Engineer: The target is a BolA family transcriptional regulator from Nitrospinota: MDTVEVIDKVLKEKISADYVEIIDDSHLHRGHKAAGGGGHYSIKVVSKQFENVDLINCMRMVYSALDDQINGQPKLIHALQIKAYTPSQWAEAH

The starting binder is a nanobody: QVQLVETGGGLVQPGGSLRLSCTASGFTFDNSVEYWVRQAPGKGLEWLSEIMGSSGSTSYADSVKGRFTISRDNAKNTLYLQMNSLQPDDTAVYFCAKMDLDDNDPHSATAYWGQGTQVTVSS

Predicted structure:
């Protein structure tokens, strides 16, 4: 299972994400080896669990859900850009 | 590209002290937040301490308040965690993380993680 499929599965299982959009950005960060390995990803994640949660805590929820991918062996994620939305925030933007 | 490298881990006796360092390359301190986070065997992440890039304001988890101190040396681009009065349940892999907030998108942030450094507290 590649890293994109893992991220999608984990976020849907652990934070009940209704929608996950993932882009592998690793090609945009060539030129330096990442310490410990791992790739660069951008995601958009929509979950009802973000209701009444500020951005920093939404980010902590996502990173805590992906703890094995960020900190595991092998390390799958070096850097992660996140856009976090509730379903109503997502509907308004789209 | 931002890279973070933690150093300073090791084996220490209960009651001892360690100072962790996290050296960063390839980033600027605009609207960023920096963290020390740990993961004990078989447990999830514990977010230990935060330092705000713009204000220098700090915060701590209750489990480490009074024993751990976060600090930063901007000239060396290095984040520190001074850990005192260490106990066996402080045993974990310790990570630094940098979260870059996007001034133009209230829904967006980017985080970078180091590979971690092992701290073991045992007699």
């Amino acid at each position: 299972m590649d890293t994109v499929e893992v991220i999608d599965k984990v976020l849907k299982e652990k934070i009940s994400a209704d929608y996950v959009e993932i882009i592998d950005d690793s090609h945009l960060h060539r030129g330096h080896k990442a310490a410990g390995g791992g790739g660069h990803y951008s995601i958009k994640v929509v979950s009802k669990q973000f209701e009444n949660v500020d951005l920093i805590n939404c980010m902590r929820m996502v990173y805590s859900a992906l703890d094995d991918q960020i900190n595991g062996q092998p390390k799958l994620i070096h850097a992660l850009q996140i856009k976090a939305y509730t379903p109503s925030q997502w509907a308004e933007a789209h | 590209q931002v890279q973070l490298v933690e150093t300073g881990g090791g084996l220490v006796q209960p009651g001892g002290s360690l100072r962790l360092s996290c050296t960063a390359s390839g980033f600027t301190f605009d609207n960023s937040v920096e963290y020390w986070v740990r993961q004990a065997p078989g447990k999830g992440l514990e977010w230990l301490s935060e330092i705000m890039g713009s204000s220098g304001s700090t915060s701590y988890a209750d489990s480490v308040k009074g024993r751990f101190t976060i600090s930063r040396d901007n000239a060396k681009n290095t984040l520190y965690l001074q850990m005192n009065s260490l106990q066996p349940d402080d045993t974990a892999v310790y990570f630094c993380a940098k979260m870059d907030l996007d001034d133009n998108d209230p829904h967006s942030a980017t985080a970078y993680w180091g590979q971690g450094t092992q701290v073991t507290v045992s007699s």

Where do they meet?

Analyst: Every structure and binding outcome here is a prediction from computed interfaces, not a measurement. Numbering is sequential along each chain, with no antibody scheme. The binder's CDR3 loop runs along a target strand, its His107, Ala109 and Ala111 forming backbone hydrogen bonds with target Ala84, Ile82 and Leu80. Alongside, a helical face of the target presents Leu55, Ile56, Met59, Arg60 and Tyr63 to the binder's loops and framework.

Engineer: Take His107→Val with Ser108→Glu in CDR3. The histidine bonds to target Ala84 and rests against Tyr85 and Gln89; the serine bonds to target Gln81 and touches Lys83. Is my colleague right to expect poorer binding?

Analyst: Yes, predicted binding is poorer, so the starting design remains our template. No reliable arrangement of the complex emerges, which leaves the cause open.

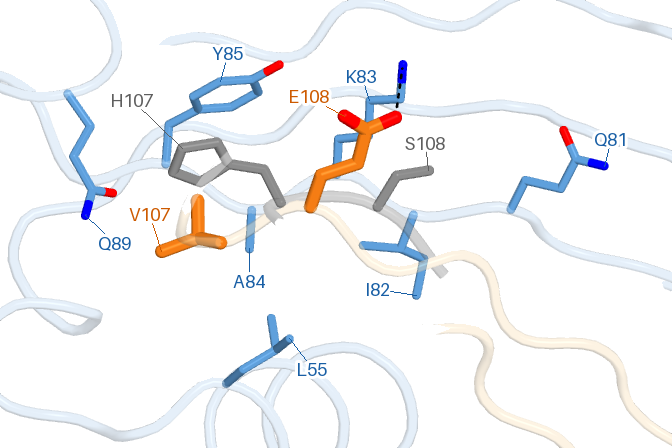
His107→Val and Ser108→Glu near target Gln81, Lys83 and Tyr85, with old side chains gray, new ones orange and target residues blue. Dashes in these pictures mark polar contacts in a single prediction; some don't hold up in repeat predictions, and the text doesn't count them.

Engineer: Will Met99→Ile with Ser108→Leu let the binder engage more strongly? The methionine lies against target Met59, the serine against Gln81 and Lys83.

Analyst: Yes, more strongly in the prediction, and this becomes the template. Binder Ile99 reaches target Ile56 as well as Met59, while Leu108 lies along target Gln81 and Lys83 without the hydrogen bond. Elsewhere, binder Gln39 bonds to target Asp67, and binder Leu101 gains target Leu55. Added nonpolar contact may explain it, though neither change is isolated.

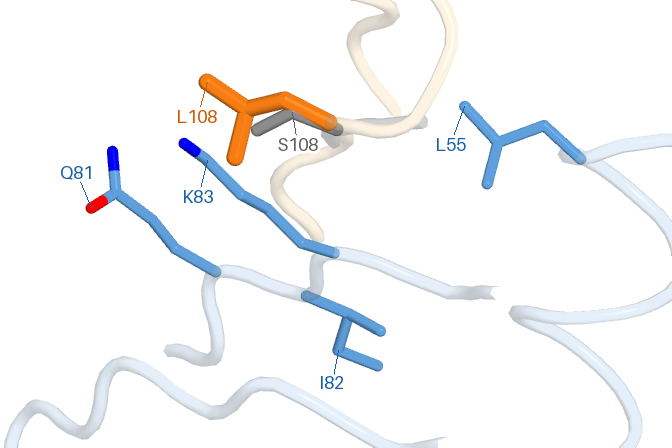
Ser108→Leu beside target Gln81 and Lys83.

Engineer: Would Leu108→Tyr, replacing that leucine on target Gln81 and Lys83, be a step backward?

Analyst: Yes, predicted binding worsens greatly. The tyrosine keeps only target Lys83, and the losses elsewhere include the backbone bond between binder Ala111 and target Leu80. The ring probably fits badly enough to disturb the strand pairing.

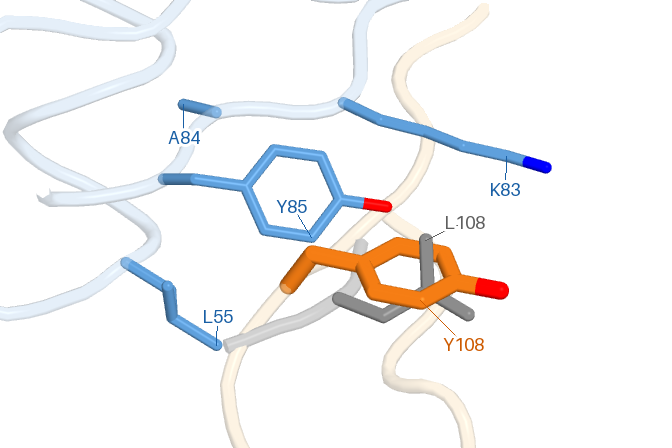
Leu108→Tyr near target Lys83, Ala84 and Tyr85, with the old binder laid onto the new pose.

Engineer: Does His107→Glu with Ala109→Met reduce affinity? The histidine meets target Ala84, Tyr85 and Gln89; the alanine touches target Leu55 and Met59 and pairs with Ile82.

Analyst: Yes, it sharply reduces predicted affinity. The binder has no dependable placement, so crowding by methionine and loss of the histidine ring are only guesses.

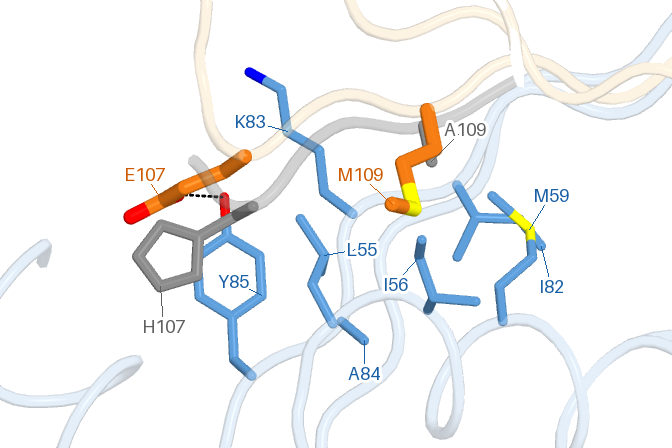
His107→Glu and Ala109→Met among target Leu55, Met59, Ile82 and Tyr85.

Engineer: My colleague thinks Val33→Ser with Leu108→Trp binds more poorly than the template. The CDR1 valine touches target Ile56, the leucine Gln81 and Lys83. Is that true?

Analyst: Yes, far more poorly by prediction, and the complex is too uncertain to read contacts from. Trouble with tryptophan would echo the tyrosine at binder position 108, but the serine may contribute.

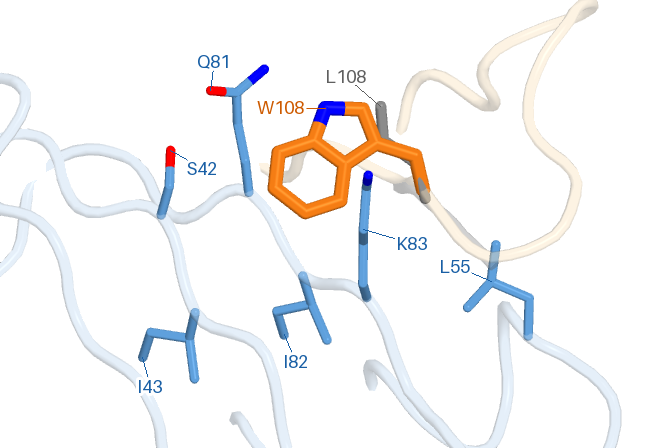
Leu108→Trp near target Gln81, Ile82 and Lys83.

Engineer: Will Tyr35→Trp with Leu101→Val strengthen engagement? The CDR1 tyrosine leans on target Arg60, and the leucine covers target Leu55 and Ile56.

Analyst: No, modelled binding weakens. The tryptophan spreads over target Ile56, Met59, Arg60 and Tyr63, and the valine keeps the leucine's partners. However, binder Gln39 loses its bond to target Asp67, while binder Leu45 and Trp47 lose their hold on target Ser64. The larger ring may gain its contacts at the framework's expense.

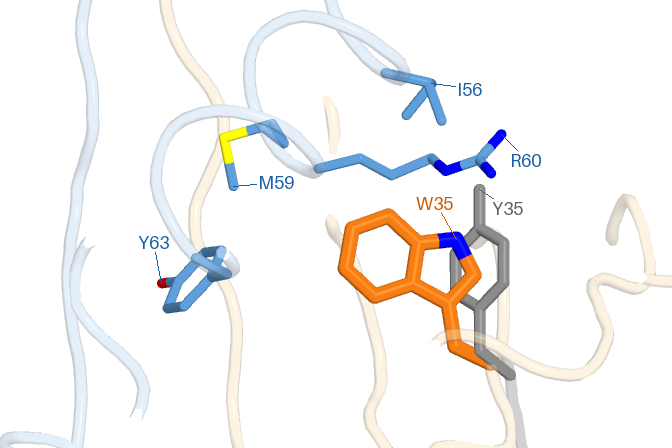
Tyr35→Trp against target Ile56, Met59, Arg60 and Tyr63.

Engineer: Would Val33→Trp with Leu108→Trp set the binder back? The valine sits on target Ile56, the leucine on Gln81 and Lys83.

Analyst: Yes, a long way in the prediction, with no trustworthy geometry. Both designs with binder Trp108 fare badly, whether position 33 shrinks or grows, which casts suspicion on the shared change without isolating it.

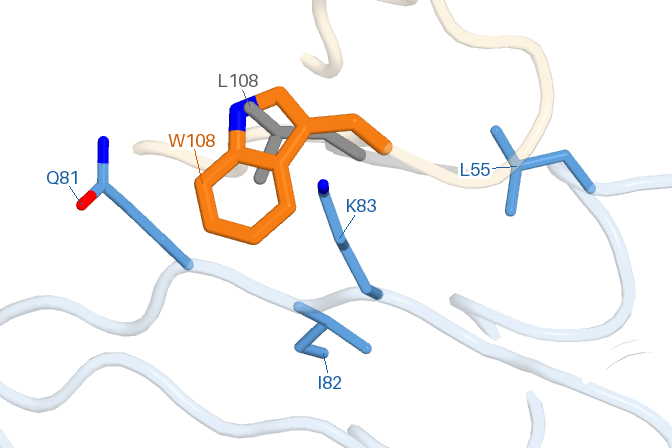
Leu108→Trp beside target Leu55, Gln81 and Lys83.

Engineer: Does Ala111→Ile reduce affinity? This CDR3 alanine touches target Tyr63, and its backbone bonds to both Tyr63 and Leu80.

Analyst: No, it raises predicted affinity and joins the template. The bond to target Tyr63 goes, but the isoleucine retains the backbone pairing and nestles against both Tyr63 and Leu80. It likely fills hydrophobic space that alanine leaves empty.

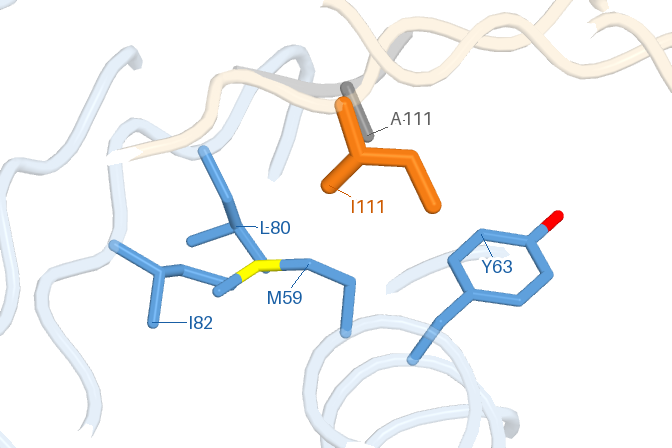
Ala111→Ile among target Met59, Tyr63, Leu80 and Ile82.

Engineer: Consider Asp105→Glu with Ile111→Tyr. The aspartate forms a salt bridge with target Lys83, and the isoleucine sits against target Tyr63 and Leu80. My colleague expects weaker binding; do you agree?

Analyst: Yes, computed binding is much weaker, and no convincing pose appears. Tyrosine may be too large, or the longer glutamate may misplace the charge.

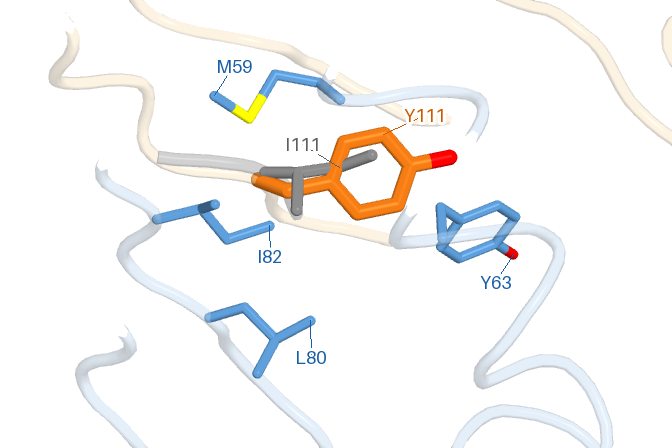
Ile111→Tyr near target Met59, Tyr63 and Leu80.

Engineer: Will Val33→Ile with Leu101→Phe give a stronger hold? Both old residues touch target Ile56, and the leucine also reaches Leu55.

Analyst: No, a weaker one is predicted. The new residues keep those partners, but binder Ala109 loses target Leu55, and binder Ile111 no longer nestles against target Leu80. Extra bulk may nudge the loop out of its seat.

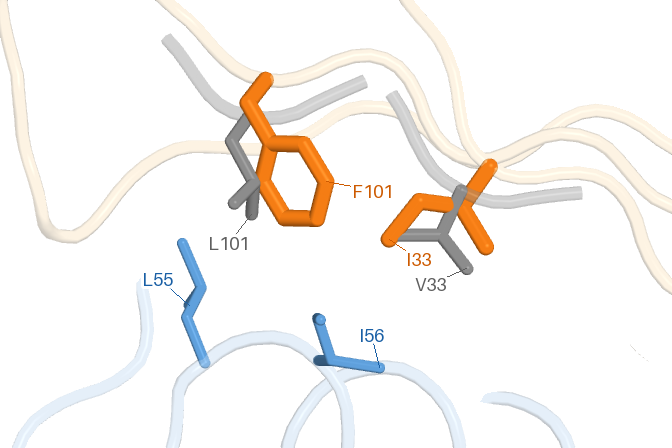
Val33→Ile and Leu101→Phe beside target Leu55 and Ile56.

Engineer: Would Ser57→Tyr be a step backward? This CDR2 serine has no lasting contact with the target.

Analyst: No, the prediction is more like standing still, and the template keeps serine. Tyrosine finds no steady partner either, presumably because it sits too far away.

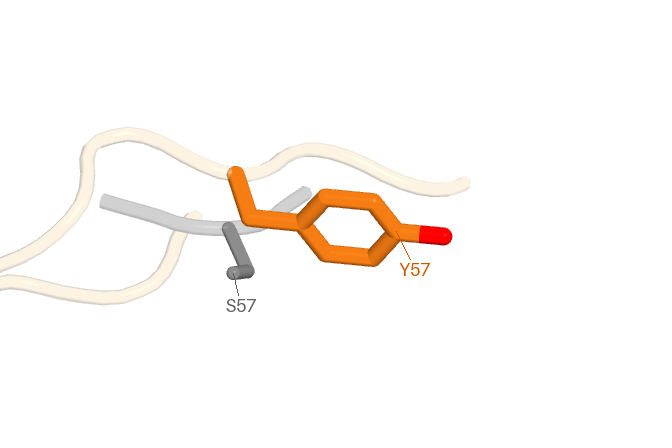
Ser57→Tyr, with no target residue close enough to draw.

Engineer: Does Leu101→Tyr alone, where leucine covers target Leu55 and Ile56, lower affinity?

Analyst: Yes, predicted affinity falls steeply. The tyrosine holds only target Ile56, binder Ala109 also loses target Leu55, and binder Ile111 shifts its packing from target Leu80 to Ile82. As with phenylalanine, a ring here seems to displace the loop.

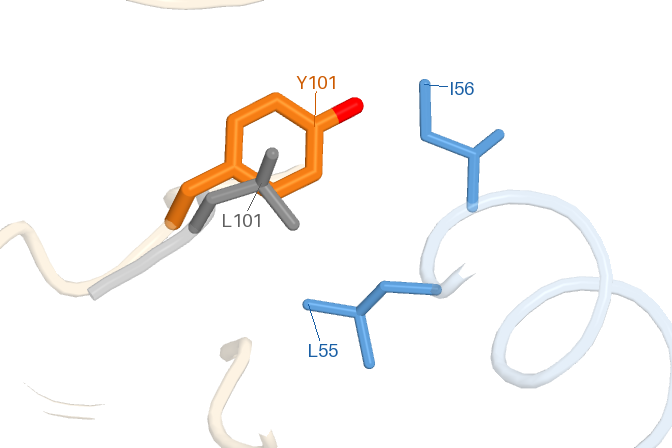
Leu101→Tyr beside target Leu55 and Ile56.

Engineer: My colleague suspects Pro106→Tyr with His107→Ile binds more poorly. The proline grazes target Leu55, and the histidine meets target Ala84, Tyr85 and Gln89. What is your opinion?

Analyst: The prediction sides with your colleague, by a wide margin. Without a reliable pose I can only speculate that the loop misses proline's rigidity or histidine's hydrogen bonding.

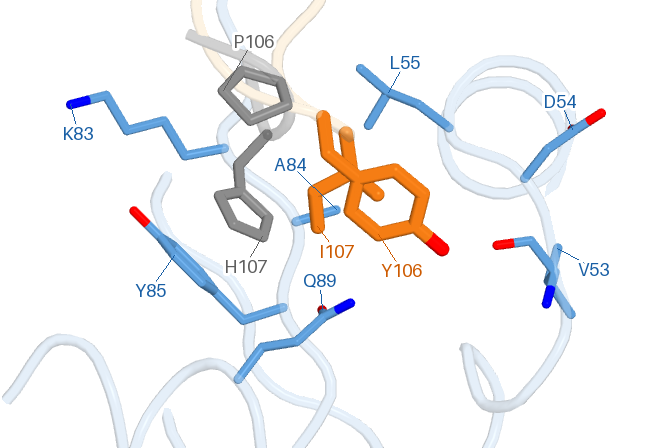
Pro106→Tyr and His107→Ile near target Leu55, Ala84 and Tyr85, with the variant laid onto the earlier design's pose.

Engineer: Will Glu50→Asp with Leu108→Tyr tighten binding? The CDR2 glutamate, initially salt-bridged to target Arg60, only brushes it in this template; the leucine lies along target Gln81 and Lys83.

Analyst: No, expected binding is far weaker, and the placement is uncertain. That tyrosine is damaging by itself in an earlier design, so this says little about the aspartate.

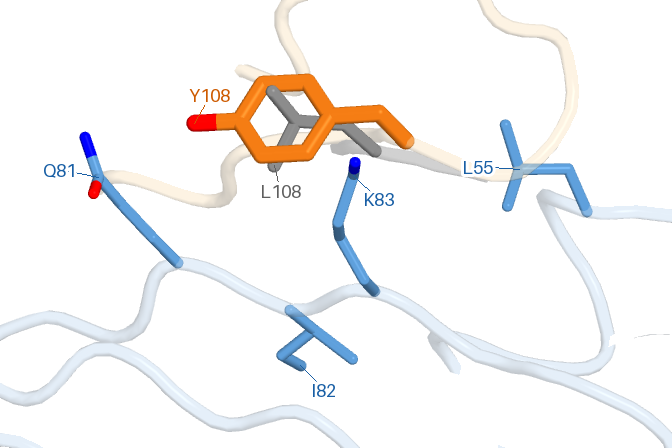
Leu108→Tyr near target Gln81, Ile82 and Lys83.

Engineer: Would Gly53→Val with Tyr112→Val be a step backward? The CDR2 glycine has no regular partner, and the CDR3 tyrosine now just skims target Ala79.

Analyst: No, a predicted step forward, and both enter the template. Binder Val53 still lacks a partner and Val112 still skims target Ala79, so the contacts do not explain the gain.

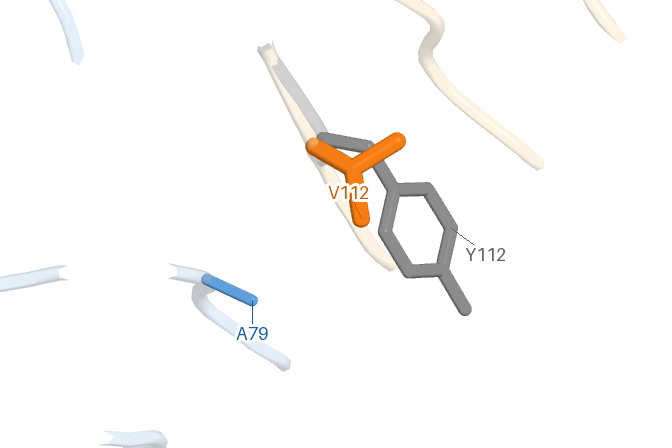
Tyr112→Val beside target Ala79.

Engineer: Does Ile99→Tyr with Leu101→Ala reduce affinity? The isoleucine now rests on target Met59, the leucine on Leu55 and Ile56.

Analyst: Yes, computed affinity drops greatly, and no clear binding mode remains. One change may crowd this hydrophobic patch while the other uncovers it, but their effects cannot be separated.

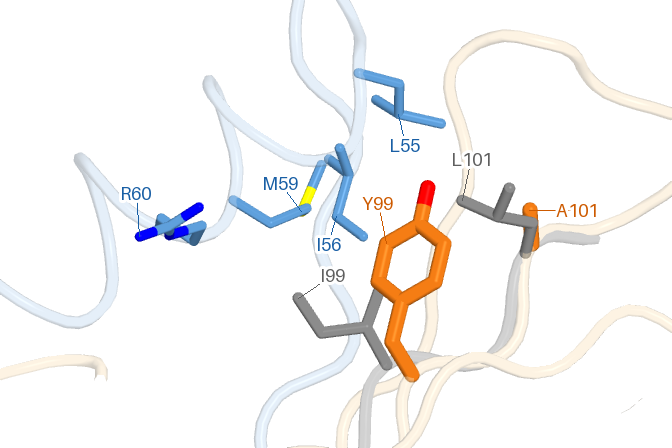
Ile99→Tyr and Leu101→Ala near target Leu55, Ile56, Met59 and Arg60.

Engineer: Is my colleague right that His107→Asn with Ile111→Phe binds more poorly? The histidine meets target Ala84, Tyr85 and Gln89; the isoleucine now touches target Met59, Tyr63 and Leu80.

Analyst: Yes, predicted binding is much poorer. Asparagine preserves the bonds to target Ala84, touches Tyr85 and bonds to Gln89. Phenylalanine keeps the backbone bond to target Leu80 but stops packing against it. A poorly fitting ring is plausible, though such modest differences hardly explain so large a drop.

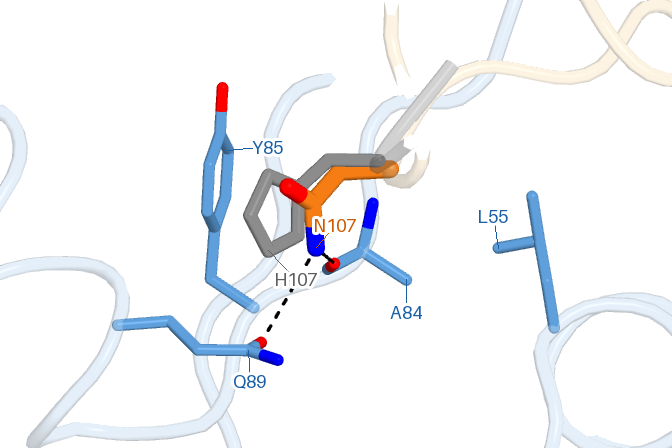
His107→Asn beside target Ala84, Tyr85 and Gln89.

Engineer: Will Ser54→Arg with Leu108→Ser let the binder engage more strongly? The CDR2 serine makes no consistent contact, and the leucine lies on target Gln81 and Lys83.

Analyst: No, about as strongly by prediction, so the template stands. The arginine finds no stable partner, the restored serine touches only target Lys83, and binder Leu101 loses target Leu55. Unless arginine compensates, leucine at binder position 108 is dispensable, hinting that Met99→Ile matters more in their shared gain.

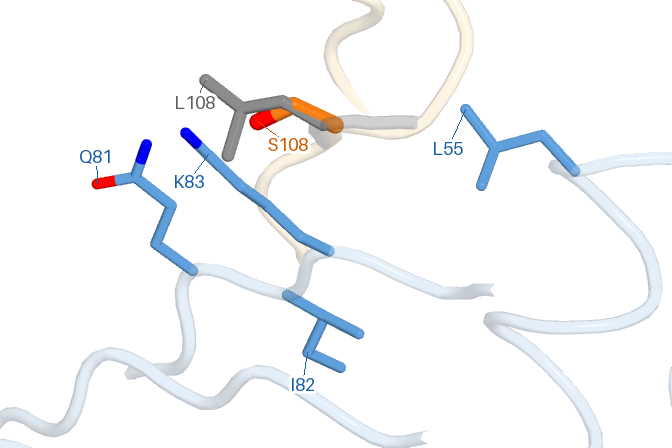
Leu108→Ser beside target Gln81 and Lys83.

Engineer: Would Leu101→Phe with Thr110→Val be a step backward? The leucine covers target Leu55 and Ile56; the threonine lightly brushes target Met59, Leu80 and Gln81.

Analyst: Yes, modelled binding worsens greatly. Yet phenylalanine keeps both partners, valine settles against target Gln81, and binder Gln1 gains a hydrogen bond to target His40. The contacts offer no explanation, although the other designs with a ring at binder position 101 also lose ground.

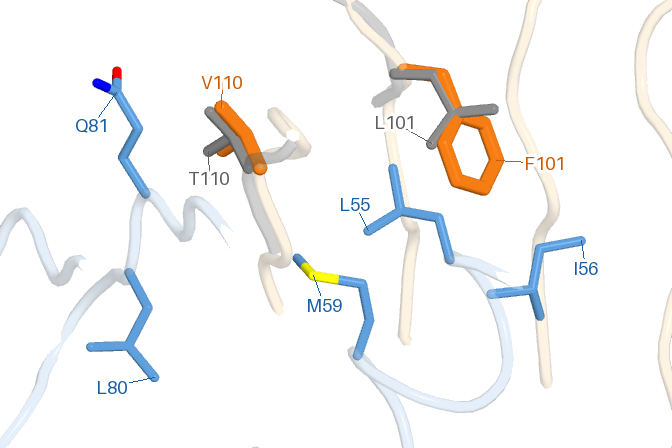
Leu101→Phe and Thr110→Val near target Leu55, Ile56, Leu80 and Gln81.

Engineer: Which design comes out best overall?

Analyst: The template carrying Gly53→Val, Met99→Ile, Ser108→Leu, Ala111→Ile and Tyr112→Val. Its interface is modelled with confidence, and it is predicted to bind far better than the start: QVQLVETGGGLVQPGGSLRLSCTASGFTFDNSVEYWVRQAPGKGLEWLSEIMVSSGSTSYADSVKGRFTISRDNAKNTLYLQMNSLQPDDTAVYFCAKIDLDDNDPHLATIVWGQGTQVTVSS

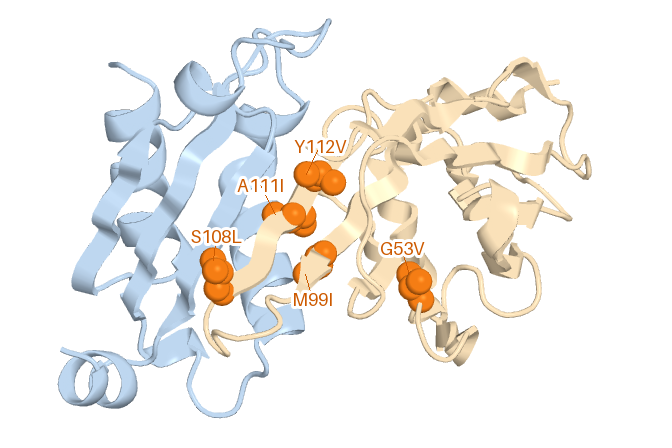
The whole final complex, target pale blue and binder pale orange, with side chains that differ from the start as orange spheres.

Engineer: What does this target want from a binder?

Analyst: The predictions favor a CDR3 whose positions 107, 109 and 111 pair backbone to backbone with target Ala84, Ile82 and Leu80, with binder Asp105 bridging to target Lys83. The binder's framework Leu45, Trp47 and Trp113 gather around target Tyr63, though no design varies them.

They also favor medium-sized aliphatic side chains against the target's hydrophobic face. Binder Ile111, against target Met59, Tyr63 and Leu80, has the clearest support, alongside binder Ile99 on target Met59 and binder Leu101 on target Leu55 and Ile56. Leucine or serine appears to serve at binder position 108. Binder His107 and Ala109 are best kept, though that evidence comes only from paired changes, as does the unexplained benefit of Val53 with Val112.

The predictions disfavor aromatic rings at binder positions 101 and 108, and less certainly at 99 and 111, along with bulk that adds local contacts while loosening the strand pairing or the framework's hold.